Researcher: What is the target?

Modeller: It is a UvrD-helicase domain-containing protein from Pseudomonadota, possibly just one domain of it. The site is mostly helical, with a hydrophobic patch and several arginines.

Researcher: The target sequence is: MTAPDPLQISRGCIQAPAGCGKTHLIAESLKRSTVEKPILVLTHTNAAVAALRLRLDRGEVPRSNYRLATIDGWAMRMVGMFPLRSAADPSILELSNPGTDYPAIKQAALGLLQARHIDNLLEANYSRLLVDEYQDCLSAQHRIVCELARVLPTCIFGDVLQGIFDFGDIQVDWNAEVLRDFPLVSELSTPWRWNLAGAGSLGQWLLDLRPTLLRGGQIDLSTAP

The starting minibinder is: MFNLVESLLDLVIFFLGGGFDDEESDDIDEEDLERVMERLVRFFDRHPDKVDQFDELFEEYLRANPRFRRRNRRRIRRFRRAFRRVRRRFRR

This is the structural model for those sequences.
Amino acid sequence: MTAPDPLQISRGCIQAPAGCGKTHLIAESLKRSTVEKPILVLTHTNAAVAALRLRLDRGEVPRSNYRLATIDGWAMRMVGMFPLRSAADPSILELSNPGTDYPAIKQAALGLLQARHIDNLLEANYSRLLVDEYQDCLSAQHRIVCELARVLPTCIFGDVLQGIFDFGDIQVDWNAEVLRDFPLVSELSTPWRWNLAGAGSLGQWLLDLRPTLLRGGQIDLSTAP
Amino acid sequence: MFNLVESLLDLVIFFLGGGFDDEESDDIDEEDLERVMERLVRFFDRHPDKVDQFDELFEEYLRANPRFRRRNRRRIRRFRRAFRRVRRRFRR
Repeated sequence: MTAPDPLQISRGCIQAPAGCGKTHLIAESLKRSTVEKPILVLTHTNAAVAALRLRLDRGEVPRSNYRLATIDGWAMRMVGMFPLRSAADPSILELSNPGTDYPAIKQAALGLLQARHIDNLLEANYSRLLVDEYQDCLSAQHRIVCELARVLPTCIFGDVLQGIFDFGDIQVDWNAEVLRDFPLVSELSTPWRWNLAGAGSLGQWLLDLRPTLLRGGQIDLSTAP
Repeated sequence: MFNLVESLLDLVIFFLGGGFDDEESDDIDEEDLERVMERLVRFFDRHPDKVDQFDELFEEYLRANPRFRRRNRRRIRRFRRAFRRVRRRFRR
């Protein structure tokens, strides 16, 4: 499968198995961007933000081409700027009770977006949206991204199999929710991590296992190279 | 836009709240500040009578949002200093 261009996707998903060059694709797309307004890039944890930033710096991606945040961090920032438009009690931003405050903040951000109060601000300051590690989204985060996608051209990246291995559960229904809202455009199929290490046949074997793993079948180790 | 001054205020709020930054930062980016000031100057060149309205709305926003003011104190102080020069430019 030919590598897709995230900058040409208005609303869609690139499925990105481990080691198949997702981060390189993101970095090259951000690097070649010629638009004045930066690309908003969202992910899930501050550790993921730090890791992606390190990779983008190594790839020499100009920092001015993108703005990188967690979904929750971005949502908190918007609610903090516009608490009255969010119908939010500003005290939730203190996070004195994180178990209730984080959901309340996401609901406030969703309300802000649904009311269309900041559409022009978003369009004035961002050219598009990329969302990484989408298999890790909770339902509230998916709804926020859907509202952003009504304003910004949006491409999401993820791999449902990585969610299963990393956390033991799928956070949002990939087929029923994610792919319905962000149709699959492409799946990355070159196992670059293994090819660069001289283990291309192992990389291809791991990719060939994916249908079996997704249906819960058995792995035959005797077929491994 | 029905209220162009409110749109300009929204941009300034976005800048002061760290909307141009990737992560919560304790300092202002001077290049971003200059770009924001240039946009204010372009707007007030076309609407010099709106400088006082903007200033009033900005200060009312800060009074109504003490949490935002506290968390962005350095950015707000630097913006106020730069904005005084813009205000003097259009005071005639």

How do they meet?

Modeller: The binder's first helix lies against target Met81 and Phe82, and the following loop runs past target Arg53, Arg67 and Arg77. All structures and binding effects here are computed rather than measured, and may be mistaken. Each variant is built on the running best and compared with it.

Researcher: What about binder Ile13 to Tyr with Gly17 to Trp?

Modeller: The pair is computed to be strongly unfavorable. Ile13 rests against target Met81 and Phe82, and Gly17 grazes target Arg77 and Met81. The variant has no reliable placement, perhaps because two large rings crowd this surface.

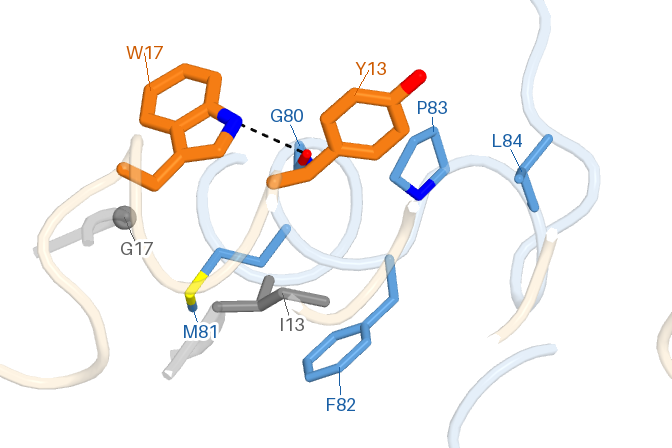
Binder Ile13 to Tyr and Gly17 to Trp near target Met81 and Phe82, with old side chains gray, new ones orange and target residues blue. These views use one predicted model apiece and draw its polar contacts as dashes; the discussion ignores those that don't recur across predictions.

Researcher: And Asp21 to Trp with Tyr61 to Phe?

Modeller: They are predicted to destabilize the complex greatly. Originally, Asp21 makes a backbone hydrogen bond to target Arg77, and Tyr61 bonds to the backbone of target Met81. Phenylalanine lacks that hydroxyl and tryptophan adds bulk, but the new arrangement is too uncertain to assign blame.

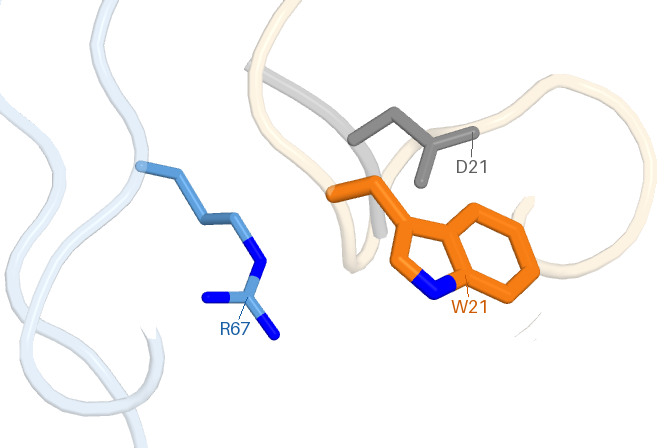
Binder Asp21 to Trp, with target Arg67.

Researcher: How do Ser7 to Asp and Ala64 to Glu fare?

Modeller: This variant is computed to be favorable and becomes the running best. Neither original residue keeps a contact; now Asp7 brushes target Asn120, while Glu64 remains free. Added negative charge may suit an arginine-rich site, though the contacts explain little.

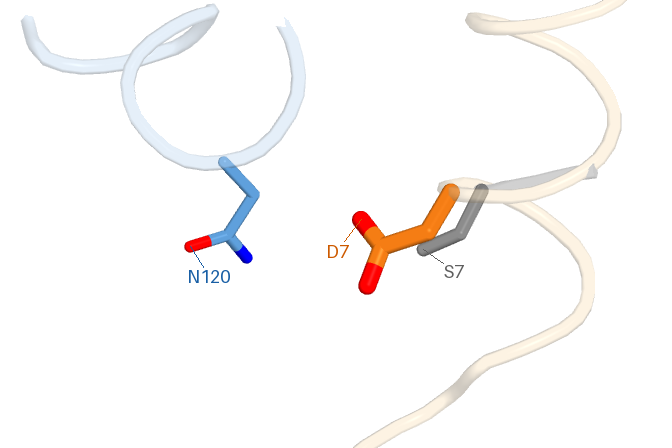
Binder Ser7 to Asp, with target Asn120.

Researcher: What of Asp22 to Glu, Glu24 to Pro and Phe68 to Tyr?

Modeller: Together they are computed to be highly unfavorable. Asp22 forms a salt bridge with target Arg53, lies against target Arg67 and bonds to the backbone of target Leu68. Glu24 skims target Arg77, and Phe68 leans on target Met81. The variant cannot be placed reliably; a longer acid, stiffer loop or added hydroxyl could each be responsible.

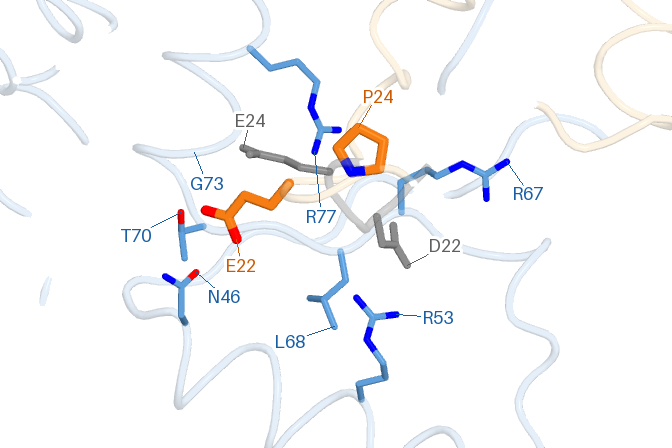
Binder Asp22 to Glu and Glu24 to Pro, overlaid on the earlier pose, with target Arg53, Arg67, Leu68 and Arg77.

Researcher: Suppose Phe68 to Tyr comes with Phe14 to Met and Glu24 to Ile?

Modeller: That is predicted to destabilize the complex severely. Phe14 nestles among target Met78, Met81, Leu121, Asn125 and Tyr126, a space that flexible methionine may fill less well than a flat ring. No dependable arrangement emerges, and the other edits could also contribute.

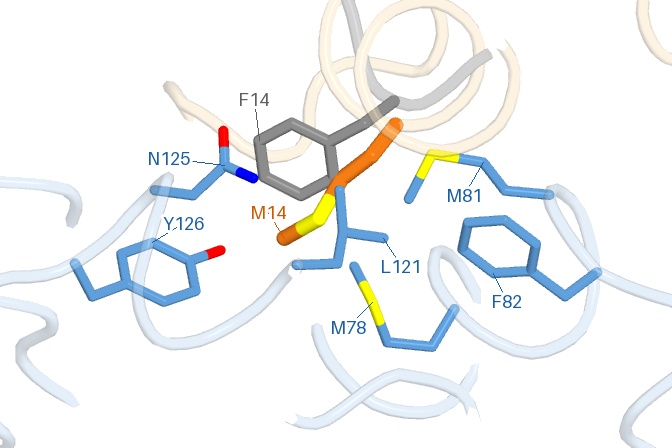
Binder Phe14 to Met, with target Met78, Met81, Leu121, Asn125 and Tyr126.

Researcher: What happens with Phe20 to Tyr and Asp21 to Ser?

Modeller: These are predicted to stabilize the complex, and both carry forward. Their backbone hydrogen bonds to target Arg67 and Arg77 persist, while Tyr20 also meets target Asn125 and hydrogen-bonds to it. The added hydroxyl plausibly helps, though the serine's share is unknown.

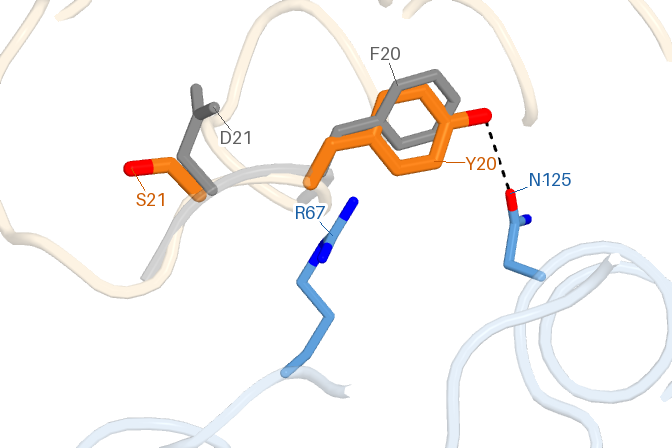
Binder Phe20 to Tyr and Asp21 to Ser, with target Arg67 and Asn125.

Researcher: And Leu11 to Phe with Asp22 to Asn?

Modeller: The combination is computed to be unfavorable. Leu11 only grazes target Leu121 and Asn125, whereas Phe11 settles against Asn125. Neutral Asn22 bonds to the backbones of target Arg63, Tyr66 and Leu68 but gives up the salt bridge to target Arg53. Binder Glu23 gains one with target Arg63, yet Ser21 loses its bond to target Arg77, and Phe2 leaves target Asn120. The rearranged loop may fit less well.

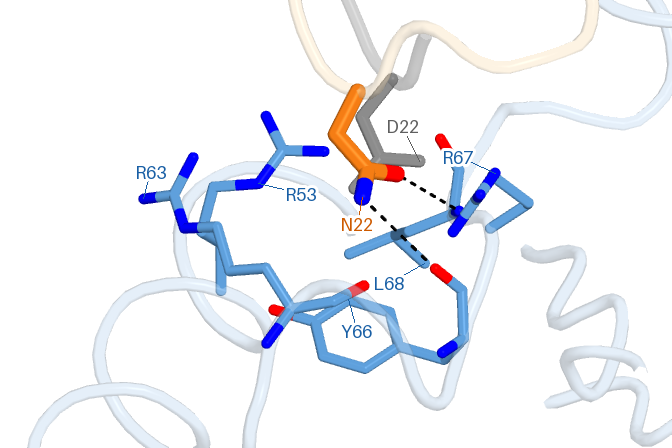
Binder Asp22 to Asn, with target Arg53, Arg63, Tyr66 and Leu68.

Researcher: How about Leu11 to Asn, Asp45 to Glu and Tyr61 to Gln?

Modeller: The trio is computed to be favorable, making it the running best. Asn11 sits against target Leu121 and hydrogen-bonds to target Asn125, so a small amide seems suited here. Position 45 stays out of contact, and Gln61 gives up the tyrosine's bond to target Met81. Elsewhere, binder Asp7 bonds to target Asn120 and Glu64 reaches target Leu84, while Tyr20 loses its Asn125 bond and Phe2 disengages. No single edit can take the credit.

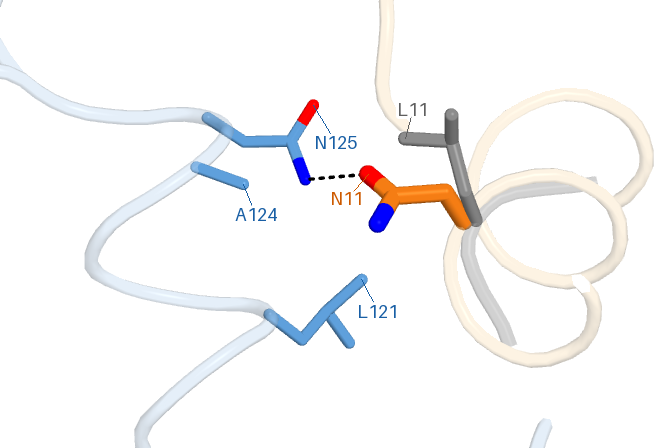
Binder Leu11 to Asn, with target Leu121, Ala124 and Asn125.

Researcher: What do Asn11 to Tyr and Asp22 to Glu do?

Modeller: They are predicted to destabilize the complex markedly. Tyr11 loses the hydrogen bond to target Asn125, and binder Asp7 fits less closely against target Asn120. Glu22 forms salt bridges with target Arg53 and Arg63 but loses the backbone bond to target Leu68, suggesting that reach may matter alongside charge.

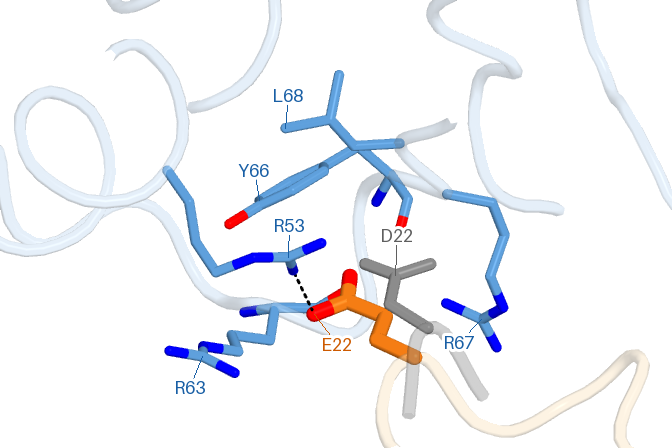
Binder Asp22 to Glu, with target Arg53, Arg63 and Leu68.

Researcher: And Asn11 to Thr, Gly17 to Val and Gly19 to Glu?

Modeller: This set is computed to be very unfavorable. It replaces the amide bonded to target Asn125 and two glycines lightly touching target Arg77 and Met81. The binder's position becomes uncertain; side chains may obstruct the turn from helix into loop.

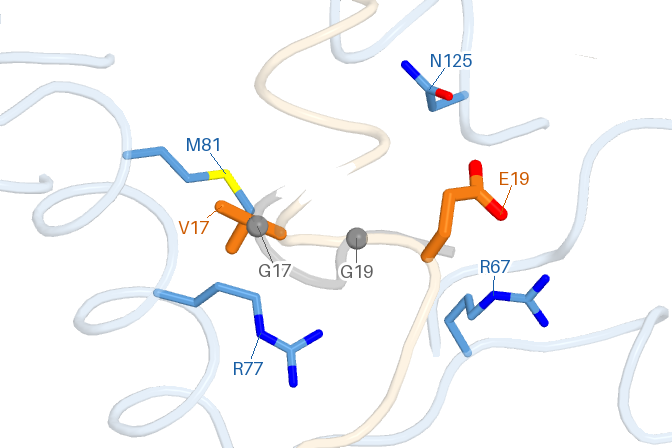
Binder Gly17 to Val and Gly19 to Glu, overlaid on the earlier pose, with target Arg67, Arg77 and Met81.

Researcher: What about Ile13 to Tyr with Glu23 to Asp?

Modeller: A strongly unfavorable effect is computed. Tyr13 loses target Phe82 and only skims Met81, while binder Glu64 leaves target Leu84. Asp23 turns a light touch on target Arg77 into a backbone hydrogen bond, and binder Arg70 pairs with target Glu94, but these apparently cannot offset the poorer hydrophobic fit.

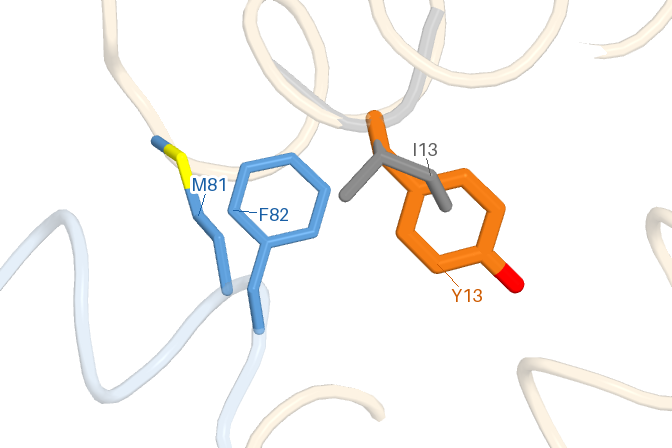
Binder Ile13 to Tyr, with target Met81 and Phe82.

Researcher: And Phe2 to Ser with Glu38 to Asp?

Modeller: They are computed to be about neutral and are not kept. Neither position holds the target beforehand, and afterwards Ser2 merely brushes target Asn120.

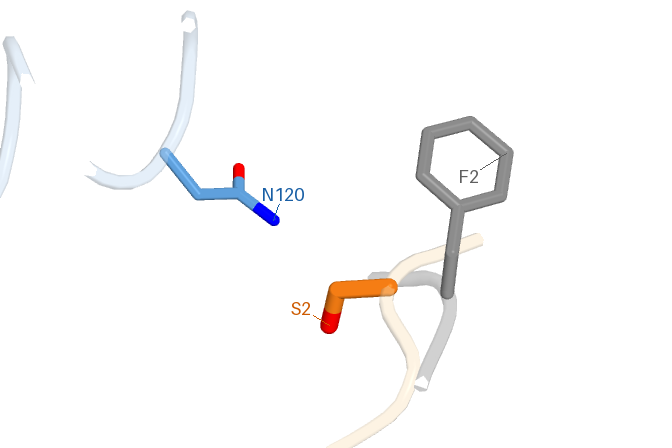
Binder Phe2 to Ser, with target Asn120.

Researcher: What if Glu38 to Asp joins Glu34 to Gln and Glu56 to Arg?

Modeller: Predicted stability is essentially unchanged, so the running best stays. These positions make no lasting target contact before or after, which may explain why even a charge reversal is tolerated.

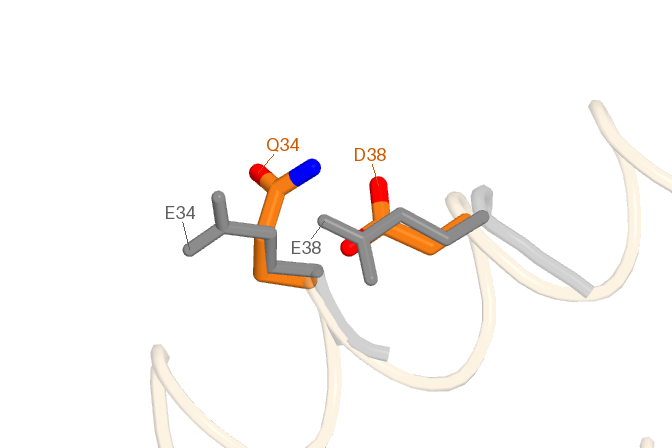
Binder Glu34 to Gln and Glu38 to Asp, with no target residue close enough to draw.

Researcher: How do Leu8 to Glu and Lys50 to Glu compare?

Modeller: Their computed effect is roughly neutral, and they are left out. Neither position engages the target in either form, so extra negative charge alone seems insufficient.

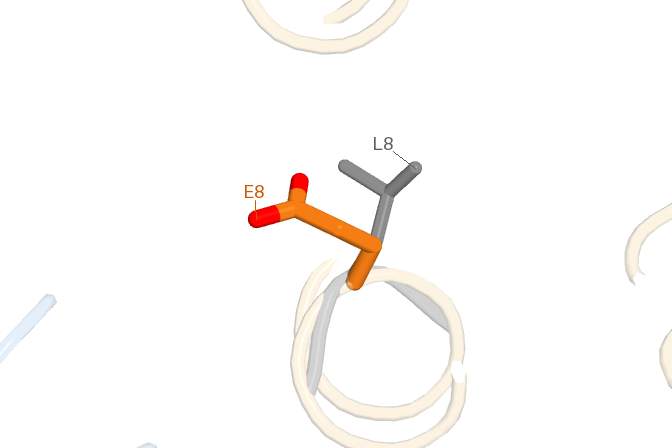
Binder Leu8 to Glu, with no target residue close enough to draw.

Researcher: And Asp7 to Ser, Ile13 to Gln and Gly17 to Val?

Modeller: These are predicted to destabilize the complex substantially. Ser7 loses the hydrogen bond to target Asn120, and polar Gln13 keeps target Met81 but loses Phe82. Val17 presses against Met81, possibly displacing binder Gly18, whose backbone bond to target Arg77 disappears. Binder Glu64 also leaves target Leu84, though binder Arg67 gains a bond to the backbone of target Leu93.

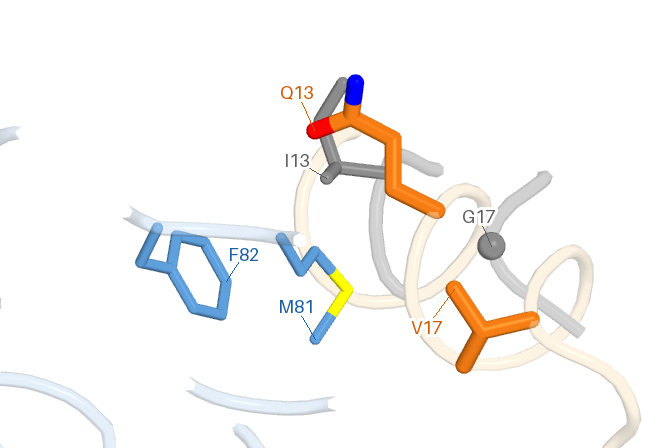
Binder Ile13 to Gln and Gly17 to Val, with target Met81 and Phe82.

Researcher: Which design is best overall?

Modeller: The one carrying Asp7, Asn11, Tyr20, Ser21, Glu45, Gln61 and Glu64. It is predicted to stabilize the complex greatly relative to the start, with a confidently modelled interface.

Its sequence is: MFNLVEDLLDNVIFFLGGGYSDEESDDIDEEDLERVMERLVRFFERHPDKVDQFDELFEEQLRENPRFRRRNRRRIRRFRRAFRRVRRRFRR

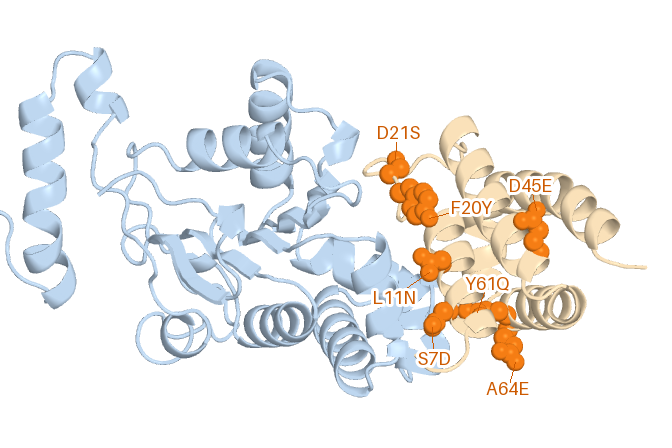
The final complex, with the target pale blue, the binder pale orange and side chains differing from the start as orange spheres.

Researcher: So what does this target want from a binder?

Modeller: The predictions favor hydrophobic Ile13, Phe14 and Phe68 around target Met81, flanked by small polar groups: Asp7 for target Asn120 and Asn11 for target Asn125. In the loop, they favor backbone bonds to target Arg67 and Arg77, and a short acid, Asp22, for target Arg53 and Leu68. Binder Asp10 and Arg67, neither edited, supply salt bridges to target Arg85 and Glu94.

Because the edits come in groups, the cautions are inferences: avoid aromatic rings at binder positions 11 and 13, a polar side chain at 13, anything larger than glycine at 17, and a longer or neutral residue at 22.